Biochemist: The target is a universal stress family protein from Veillonellaceae.

Target sequence: MIMLDYKRILVPYDGSEYAKRALDRAVSVARCCDGAKLFIATVSRPMPPMEKIAREKAYVFDADKKEPEKKDPGQVILDDSEKLIPEDIPHELIFRVGNPGSVLLDLSFEKNCDLVIMGNRGRGALKSLFMGSVSSHLASNVKCPILIIK

Starting minibinder sequence: DEFNEDDYMAELSAIKEGGIYYVNISVEFKGRILIPKSISSSSRKELLKALKKIFKDDLKENGESYSKEALEFLMQAYEEFRNFIKLVVR

Predicted structure:
């Protein structure tokens, strides 16, 4: 057995099968590392202003109204993440709205991550795509090792 | 005339410990921090109520000074944070 020495592992998570495999791999890696902690990060993009205008007019911030129908990405992303993380693996769940590449890169620095484990983001992408734009951006810019799970 | 995703940042982070969720939220628009708050509870219902109060209080105090884009982003952040809590806090 080879003991690994990663302590702070960033796991971008978008609910795709690739992201689920990446999280499973991150759990396996963390078990080989003494004292590792996982940072599970989900990022949603902000809506462009033109798409929001009708909602603003029809939707006064009324907290007493019944919640609207769910937004697909947020609910899909979160259903399985806790189920995939054993109770004995330290972790923090992080949800951000912003530019995914910038946000995840910033998180890697803010959390002092020494490893990034992520999917290649191939779910909705063309079959010919080798890596998604977010994984490419992180691979080019993070200051720590990155493991991309296909 | 141009939408720049880098102008928008909102974060919710959650740590569960001892049956209690410790949640930090922040919302920033064009580099300005609009909301920085911490909340904790063992109850999903109480976390959702606290979240609602934070955003409602911010709008009451600062809403007239926000640009249209800032208001739209706050609305999006609230909805996304609410969905996160509903799914993650069991």
């Amino acid at each position: 057995m080879i003991m690994l020495d990663y302590k702070r592992i960033l796991v971008p998570y978008d609910g795709s099968e690739y992201a689920k495999r990446a999280l499973d791999r991150a759990v396996s890696v963390a078990r080989c590392c003494d004292g590792a902690k996982l940072f599970i990060a989900t990022v949603s993009r902000p809506m462009p202003p033109m798409e929001k205008i009708a909602r603003e007019k029809a939707y006064v911030f009324d907290a007493d109204k019944k919640e609207p129908e769910k937004k697909d990405p947020g609910q899909v992303i979160l259903d399985d993440s806790e189920k995939l993380i054993p109770e004995d693996i330290p972790h923090e769940l992080i949800f951000r709205v912003g530019n995914p590449g910038s946000v995840l890169l910033d998180l890697s620095f803010e959390k002092n991550c020494d490893l990034v484990i992520m999917g290649n983001r191939g779910r909705g992408a063309l079959k010919s795509l080798f890596m998604g734009s977010v994984s490419s951006h992180l691979a080019s810019n993070v200051k720590c090792p990155i493991l991309i799970i296909k | 005339d141009e939408f720049n995703e880098d102008d928008y940042m909102a974060e919710l982070s959650a740590i569960k410990e001892g049956g209690i969720y410790y949640v930090n939220i922040s919302v920033e628009f064009k580099g300005r921090i609009l909301i920085p708050k911490s909340i904790s509870s063992s109850s999903r219902k109480e976390l959702l109520k606290a979240l609602k109060k934070i955003f409602k209080d911010d709008l009451k105090e600062n809403g007239e000074s926000y640009s249209k884009e800032a208001l739209e982003f706050l609305m999006q952040a609230y909805e996304e944070f609410r969905n996160f809590i509903k799914l993650v806090v069991r």

Structural biologist: Every structure and change in binding discussed here is predicted, not measured.

Biochemist: Does mutating the binder with F3→M and L59→M favour or disfavour binding?

Structural biologist: It strongly disfavours predicted binding. In the starting binder, loop residue F3 rests against target P46, M47, P48 and P49, while L59 in the first helix meets target F61. The variant cannot be placed reliably, so contacts cannot say which methionine is responsible. The start remains our baseline.

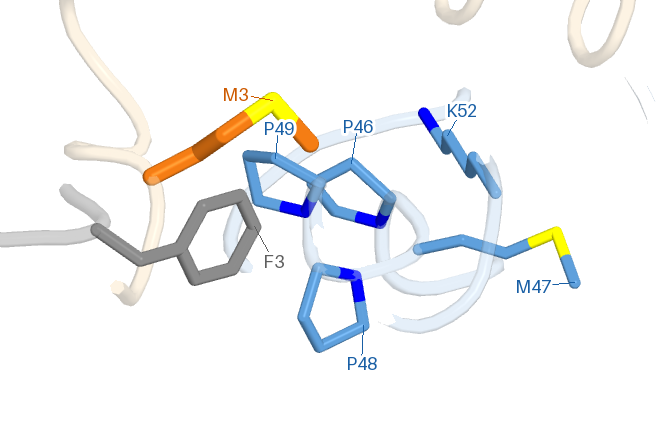
F3→M near target P46 to P49, with the variant overlaid on the earlier pose, the old side chain gray, the new one orange and target residues blue. These views use one predicted model apiece and draw its polar contacts as dashes; the text goes by what most predictions agree on, which may be fewer bonds.

Biochemist: Is E5→S an upgrade or a downgrade?

Structural biologist: A predicted downgrade. The binder's loop glutamate forms a salt bridge with target R45, hydrogen-bonds to N99 and touches P46. No dependable pose emerges with serine, but a short, neutral side chain would presumably forfeit that charge pairing.

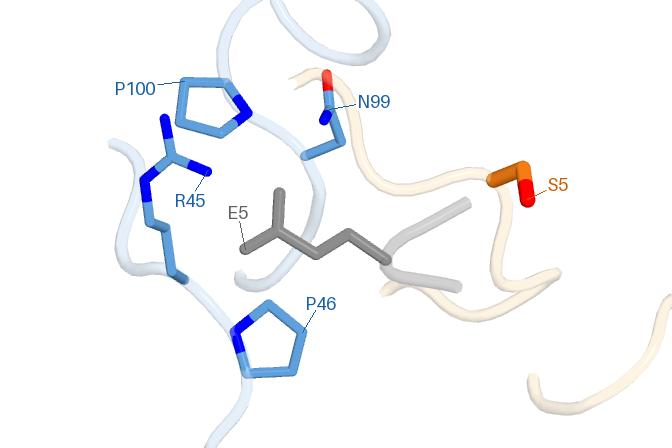
E5→S overlaid on the earlier pose, near target R45, P46 and N99.

Biochemist: True or false: L12→I with E72→F would boost affinity.

Structural biologist: True, predicted affinity rises sharply, and this becomes the baseline. On the binder's first strand, I12 keeps the backbone hydrogen bond to target F95 and adds packing against it. In the second helix, E72 only grazes target P49 and I53, whereas phenylalanine settles against M47, K52 and I53. Both mutations plausibly bury more nonpolar surface, though their contributions cannot be separated.

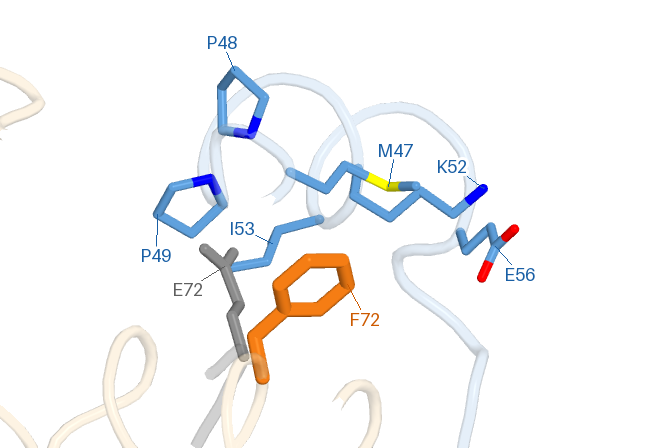
E72→F beside target M47, P49, K52 and I53.

Biochemist: How would you tag M75→Q with E79→F: better, worse or tie?

Structural biologist: Better, by prediction, and both second-helix mutations carry forward. Binder Q75 keeps methionine's contacts with target Y59 and F61 and adds a hydrogen bond to the D62 backbone. Binder E79 hardly reaches target Y59, while F79 lies along K65, K66, E67 and P68. Nearby, binder K68 gains hydrogen bonds to the target backbone at I53 and E56, and binder L71 meets target Y59.

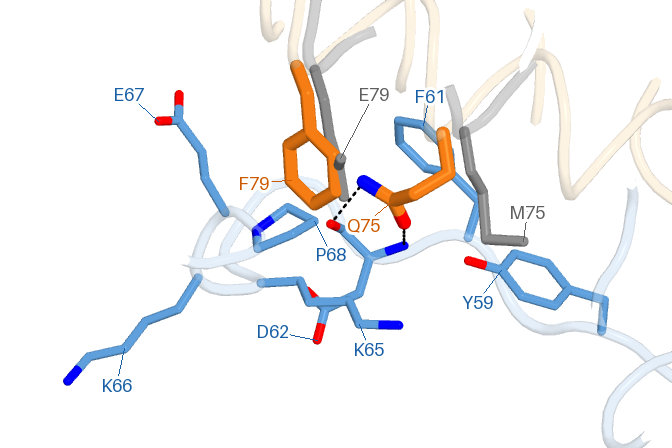
M75→Q and E79→F with target Y59, F61, D62 and K65 to P68.

Biochemist: Would L87→A hurt the binder's grip?

Structural biologist: No, it is expected to improve it, so alanine joins the baseline. Late in the second helix, leucine touches target Q75, V76 and D79; alanine drops the D79 contact. Binder E80 also gains a salt bridge with target K70 and contact with V97, although binder F79 loses target K66 and P68. The smaller side chain may let the helix sit more comfortably.

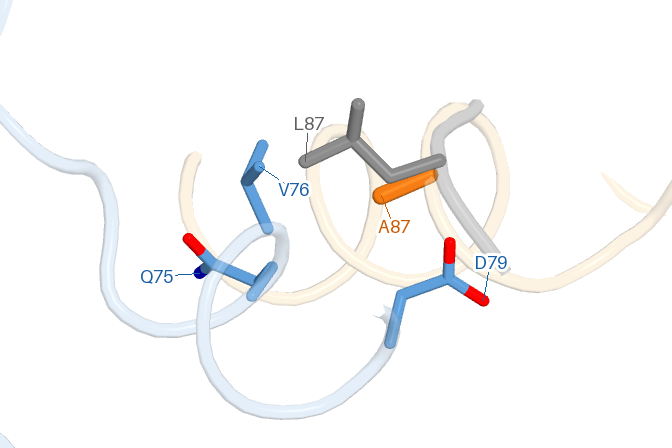
L87→A beside target Q75, V76 and D79.

Biochemist: Does E5→D with A87→E retain, exceed or fall short of the baseline's binding?

Structural biologist: It falls far short in the prediction. Binder D5 keeps the salt bridge with target R45 but loses the N99 hydrogen bond. Binder E87 gives up target V76 and sits against D79. Shorter reach in the loop and neighbouring acids at the helix end could both contribute.

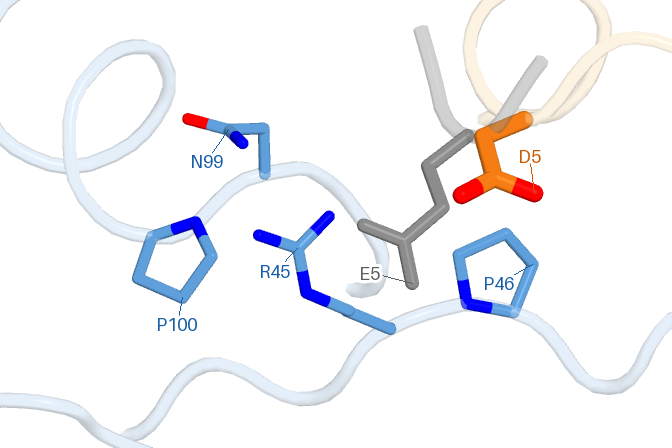
E5→D near target R45, P46 and N99.

Biochemist: Do L71→F and F79→L together favour or disfavour binding?

Structural biologist: Neither, as modelled, so the baseline stands. On the second helix, either residue at position 71 meets target Y59, and either at 79 meets target K65 and E67. These sites appear to accept an exchange of sizeable hydrophobic side chains, at least in combination.

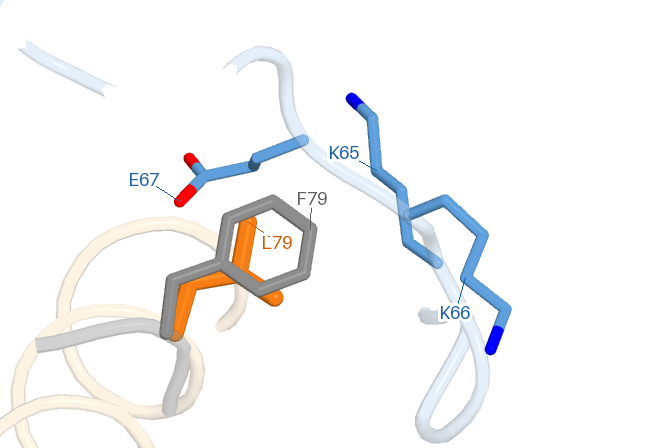
F79→L alongside target K65, K66 and E67.

Biochemist: Upgrade or downgrade for E11→W with Q75→W?

Structural biologist: A large predicted downgrade. Binder strand residue E11 touches target I94 and forms a salt bridge with R96, while binder Q75 hydrogen-bonds to the target's D62 backbone. The variant has no trustworthy pose, so lost polar interactions and excess bulk are only possible explanations.

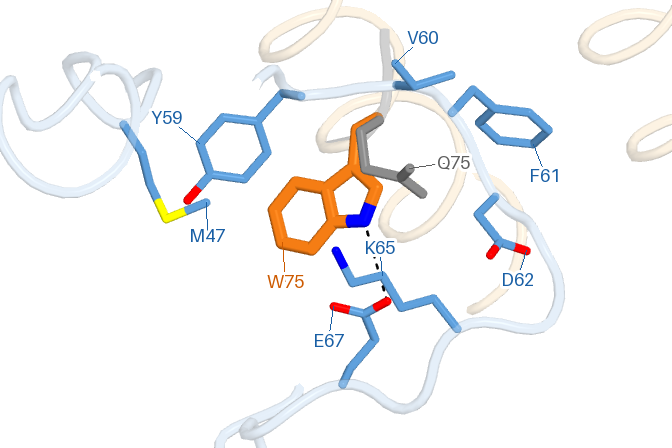
Q75→W near target Y59, F61 and D62.

Biochemist: True or false: Y8→K with F79→E would raise affinity.

Structural biologist: False; computed affinity drops steeply. On the binder strand, lysine still touches target P46, as tyrosine does. Glutamate at binder position 79 loses target K65 and puts a negative charge beside E67. Repulsion there is plausible, though removing the aromatic ring at position 8 may matter too.

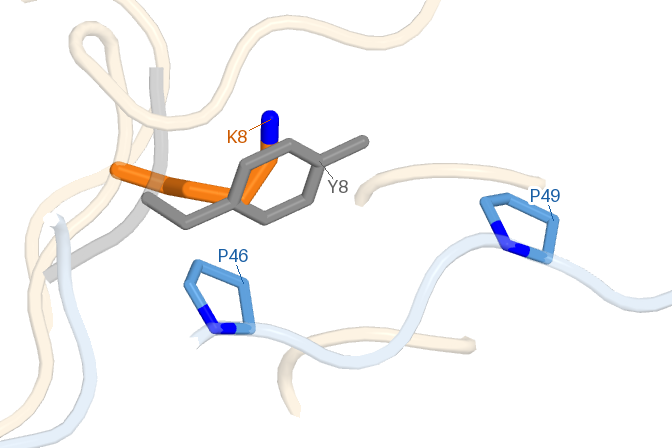
Y8→K near target P46 and P49.

Biochemist: Better, worse or tie for A14→I with E69→Y?

Structural biologist: Much worse, in the prediction. Binder I14 preserves the strand's backbone hydrogen bond to target L93. In the second helix, E69 only skims target P49, while tyrosine reaches I53 and A54. Binder K68 loses its contact with target Y59, and binder A87 with target V76, but these modest shifts hardly explain so large a decline.

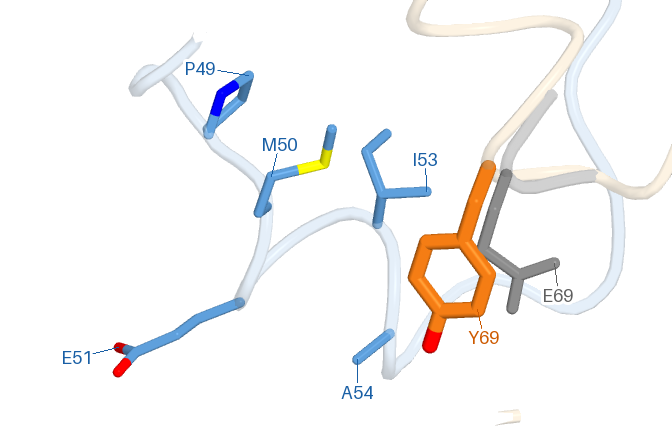
E69→Y near target P49, I53 and A54.

Biochemist: Would A14→K with F79→P hurt the grip?

Structural biologist: Yes, it is predicted to weaken binding greatly. In the baseline, A14 pairs with the backbone of target L93, and F79 leans on target K65 and E67. The variant's placement is uncertain. Proline may distort the second helix because it lacks a backbone hydrogen-bond donor, but the lysine cannot be cleared of blame.

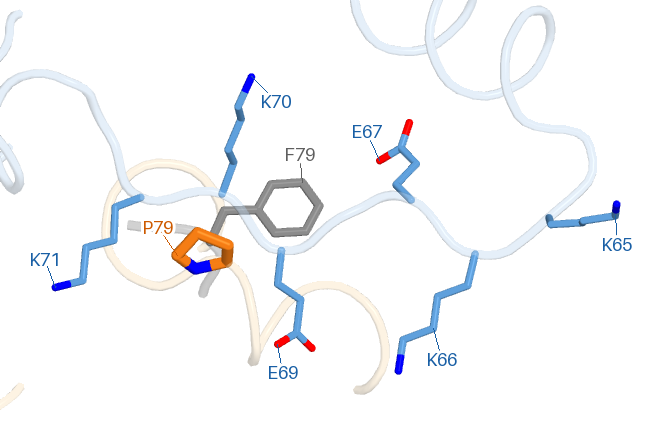
F79→P near target K65, E67 and K70.

Biochemist: Does F3→S retain, exceed or fall short of baseline binding?

Structural biologist: It falls short, as computed. Binder F3 covers target P46, P48 and P49, whereas serine finds no lasting contact. Binder E5 also loses its salt bridge to target R45 and hydrogen bond to N99. Aromatic rings stack well on prolines, so this one probably steadies the surrounding binder loop.

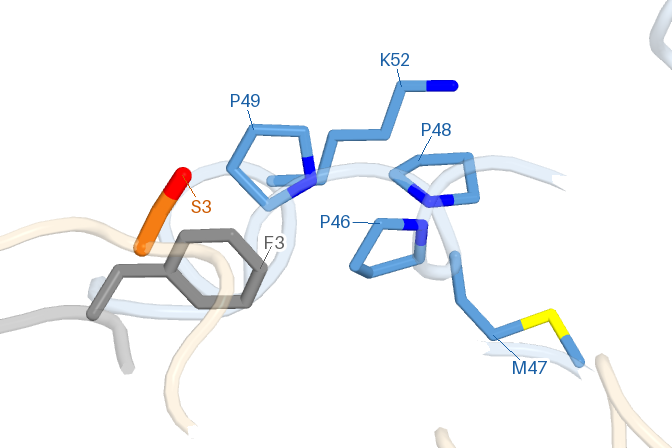
F3→S beside target P46, P48 and P49.

Biochemist: Is binding favoured or disfavoured by F3→Y with I15→R?

Structural biologist: Heavily disfavoured, by prediction. Of those target prolines, tyrosine holds only P49. On the binder strand, R15 keeps isoleucine's contact with target E92 but brings positive charge close to target K37. Binder D6 also loses its hydrogen bond to target S102. Poorer ring packing, repulsion or both could be responsible.

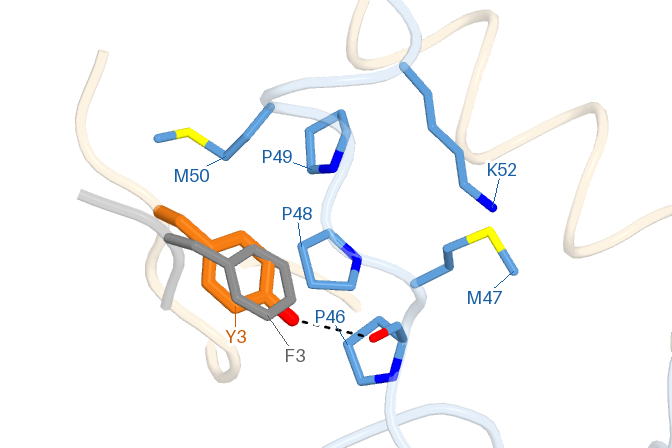
F3→Y beside target P46 to M50.

Biochemist: Is F79→Q with R82→N an upgrade or a downgrade?

Structural biologist: A major downgrade in modelled binding. Binder Q79 keeps target E67 but loses K65. A helical turn along, binder R82 hydrogen-bonds to the backbone of target A63, while asparagine makes no consistent contact. Together they seem to loosen the helix's hold on this target loop.

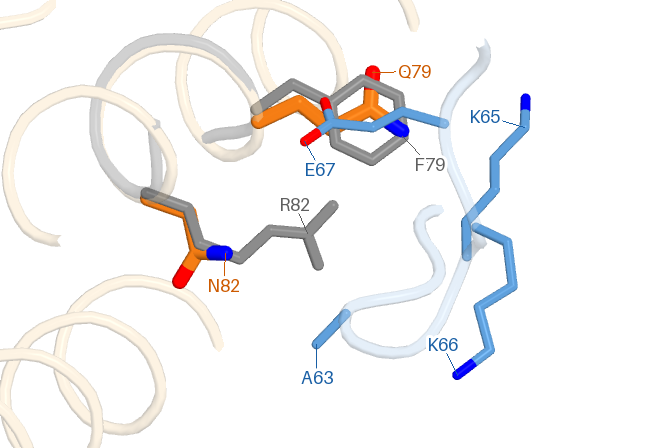
F79→Q and R82→N with target A63, K65 and E67.

Biochemist: True or false: F84→L would increase affinity.

Structural biologist: False; predicted affinity falls a long way. From the second helix, F84 nestles against target Q75, L78 and F95, while leucine reaches only Q75. Binder A87 loses target V76 as well. As this is a single mutation, it suggests that being hydrophobic is insufficient here without the ring's reach and shape.

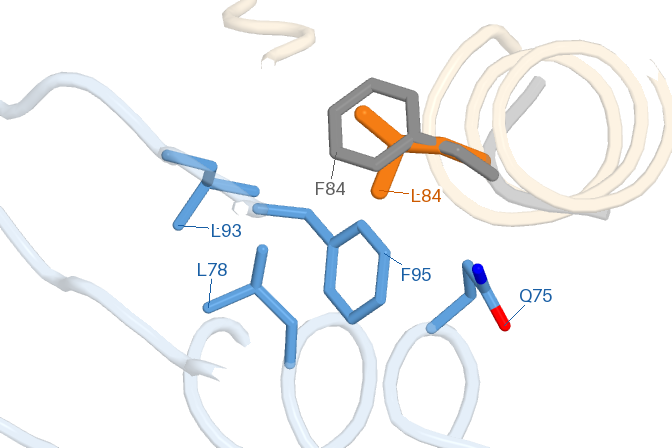
F84→L among target Q75, L78, L93 and F95.

Biochemist: Which tag fits S13→M with V88→H: better, worse or tie?

Structural biologist: Worse, by a wide predicted margin. Binder strand residue S13 hydrogen-bonds to target E92 and touches I94; methionine makes only glancing contacts. In the second helix, H88 keeps valine's contact with target L93, adds L78 and hydrogen-bonds to D79. Those gains may be outweighed by the lost serine bond, or by binder F84 and A87 slipping from target Q75 and V76, respectively.

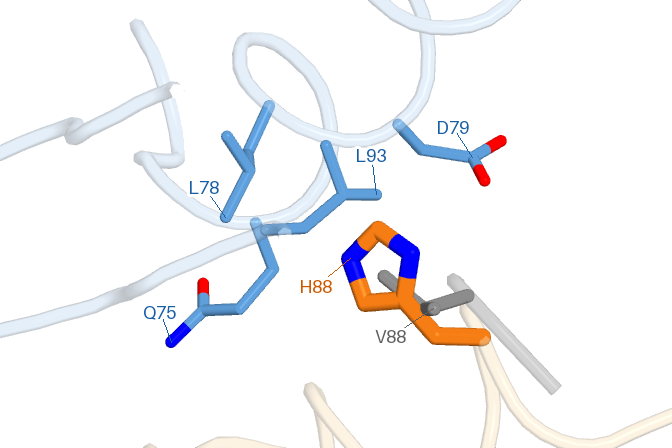
V88→H near target L78, D79 and L93.

Biochemist: Would F72→I with F84→W hurt the grip?

Structural biologist: Yes, weaker binding is expected. Binder F72 now touches target M47, P49 and Y59; isoleucine trades M47 for I53. Binder W84 keeps target F95, adds L93 and hydrogen-bonds to D79, but leaves Q75 and L78. The new contacts apparently fail to compensate, and either mutation could carry the cost.

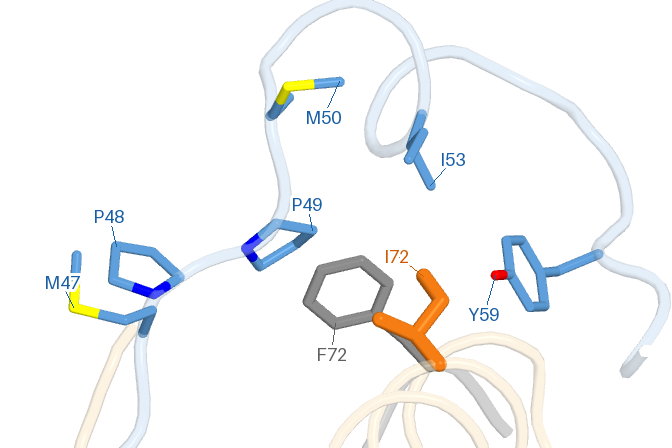
F72→I among target M47, P49, I53 and Y59.

Biochemist: Which design comes out best overall?

Structural biologist: The one carrying L12→I, E72→F, M75→Q, E79→F and L87→A. It is predicted to bind far better than the start, with a confidently modelled interface.

Final sequence: DEFNEDDYMAEISAIKEGGIYYVNISVEFKGRILIPKSISSSSRKELLKALKKIFKDDLKENGESYSKEALFFLQQAYFEFRNFIKAVVR

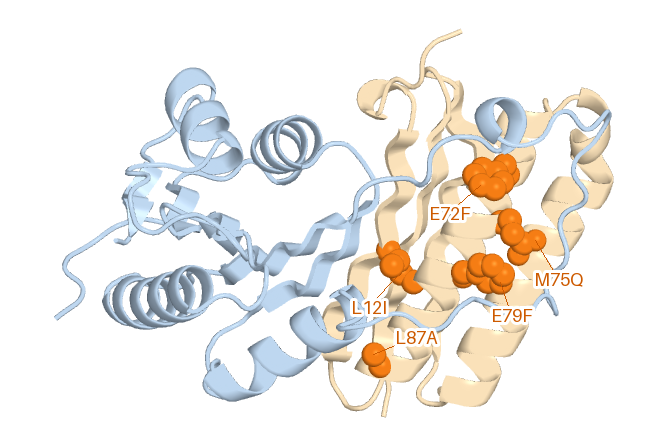
The final complex, with the target pale blue, the binder pale orange and side chains that differ from the start as orange spheres.

Biochemist: What does this target want from a binder?

Structural biologist: The predictions favour a strand whose A10, I12 and A14 pair with the backbone of target V97, F95 and L93. Polar partners accompany it: binder E11 for target R96, and a small hydroxyl at binder S13 for target E92. In the preceding loop, they favour phenylalanine at position 3 against the target's prolines, and glutamate at 5, long enough to reach both target R45 and N99.

Along the binder's second helix, they favour phenylalanine at 84 against target L78 and F95, and a small residue at 87. Evidence from paired mutations also supports phenylalanine at 72, glutamine at 75 and arginine at 82, with phenylalanine or perhaps leucine at 79.

They disfavour shrinking binder F3, E5 or F84. Less certainly, they argue against like charges beside target K37, E67 or D79, proline within the helix, and bulky replacements that sacrifice an existing salt bridge or hydrogen bond.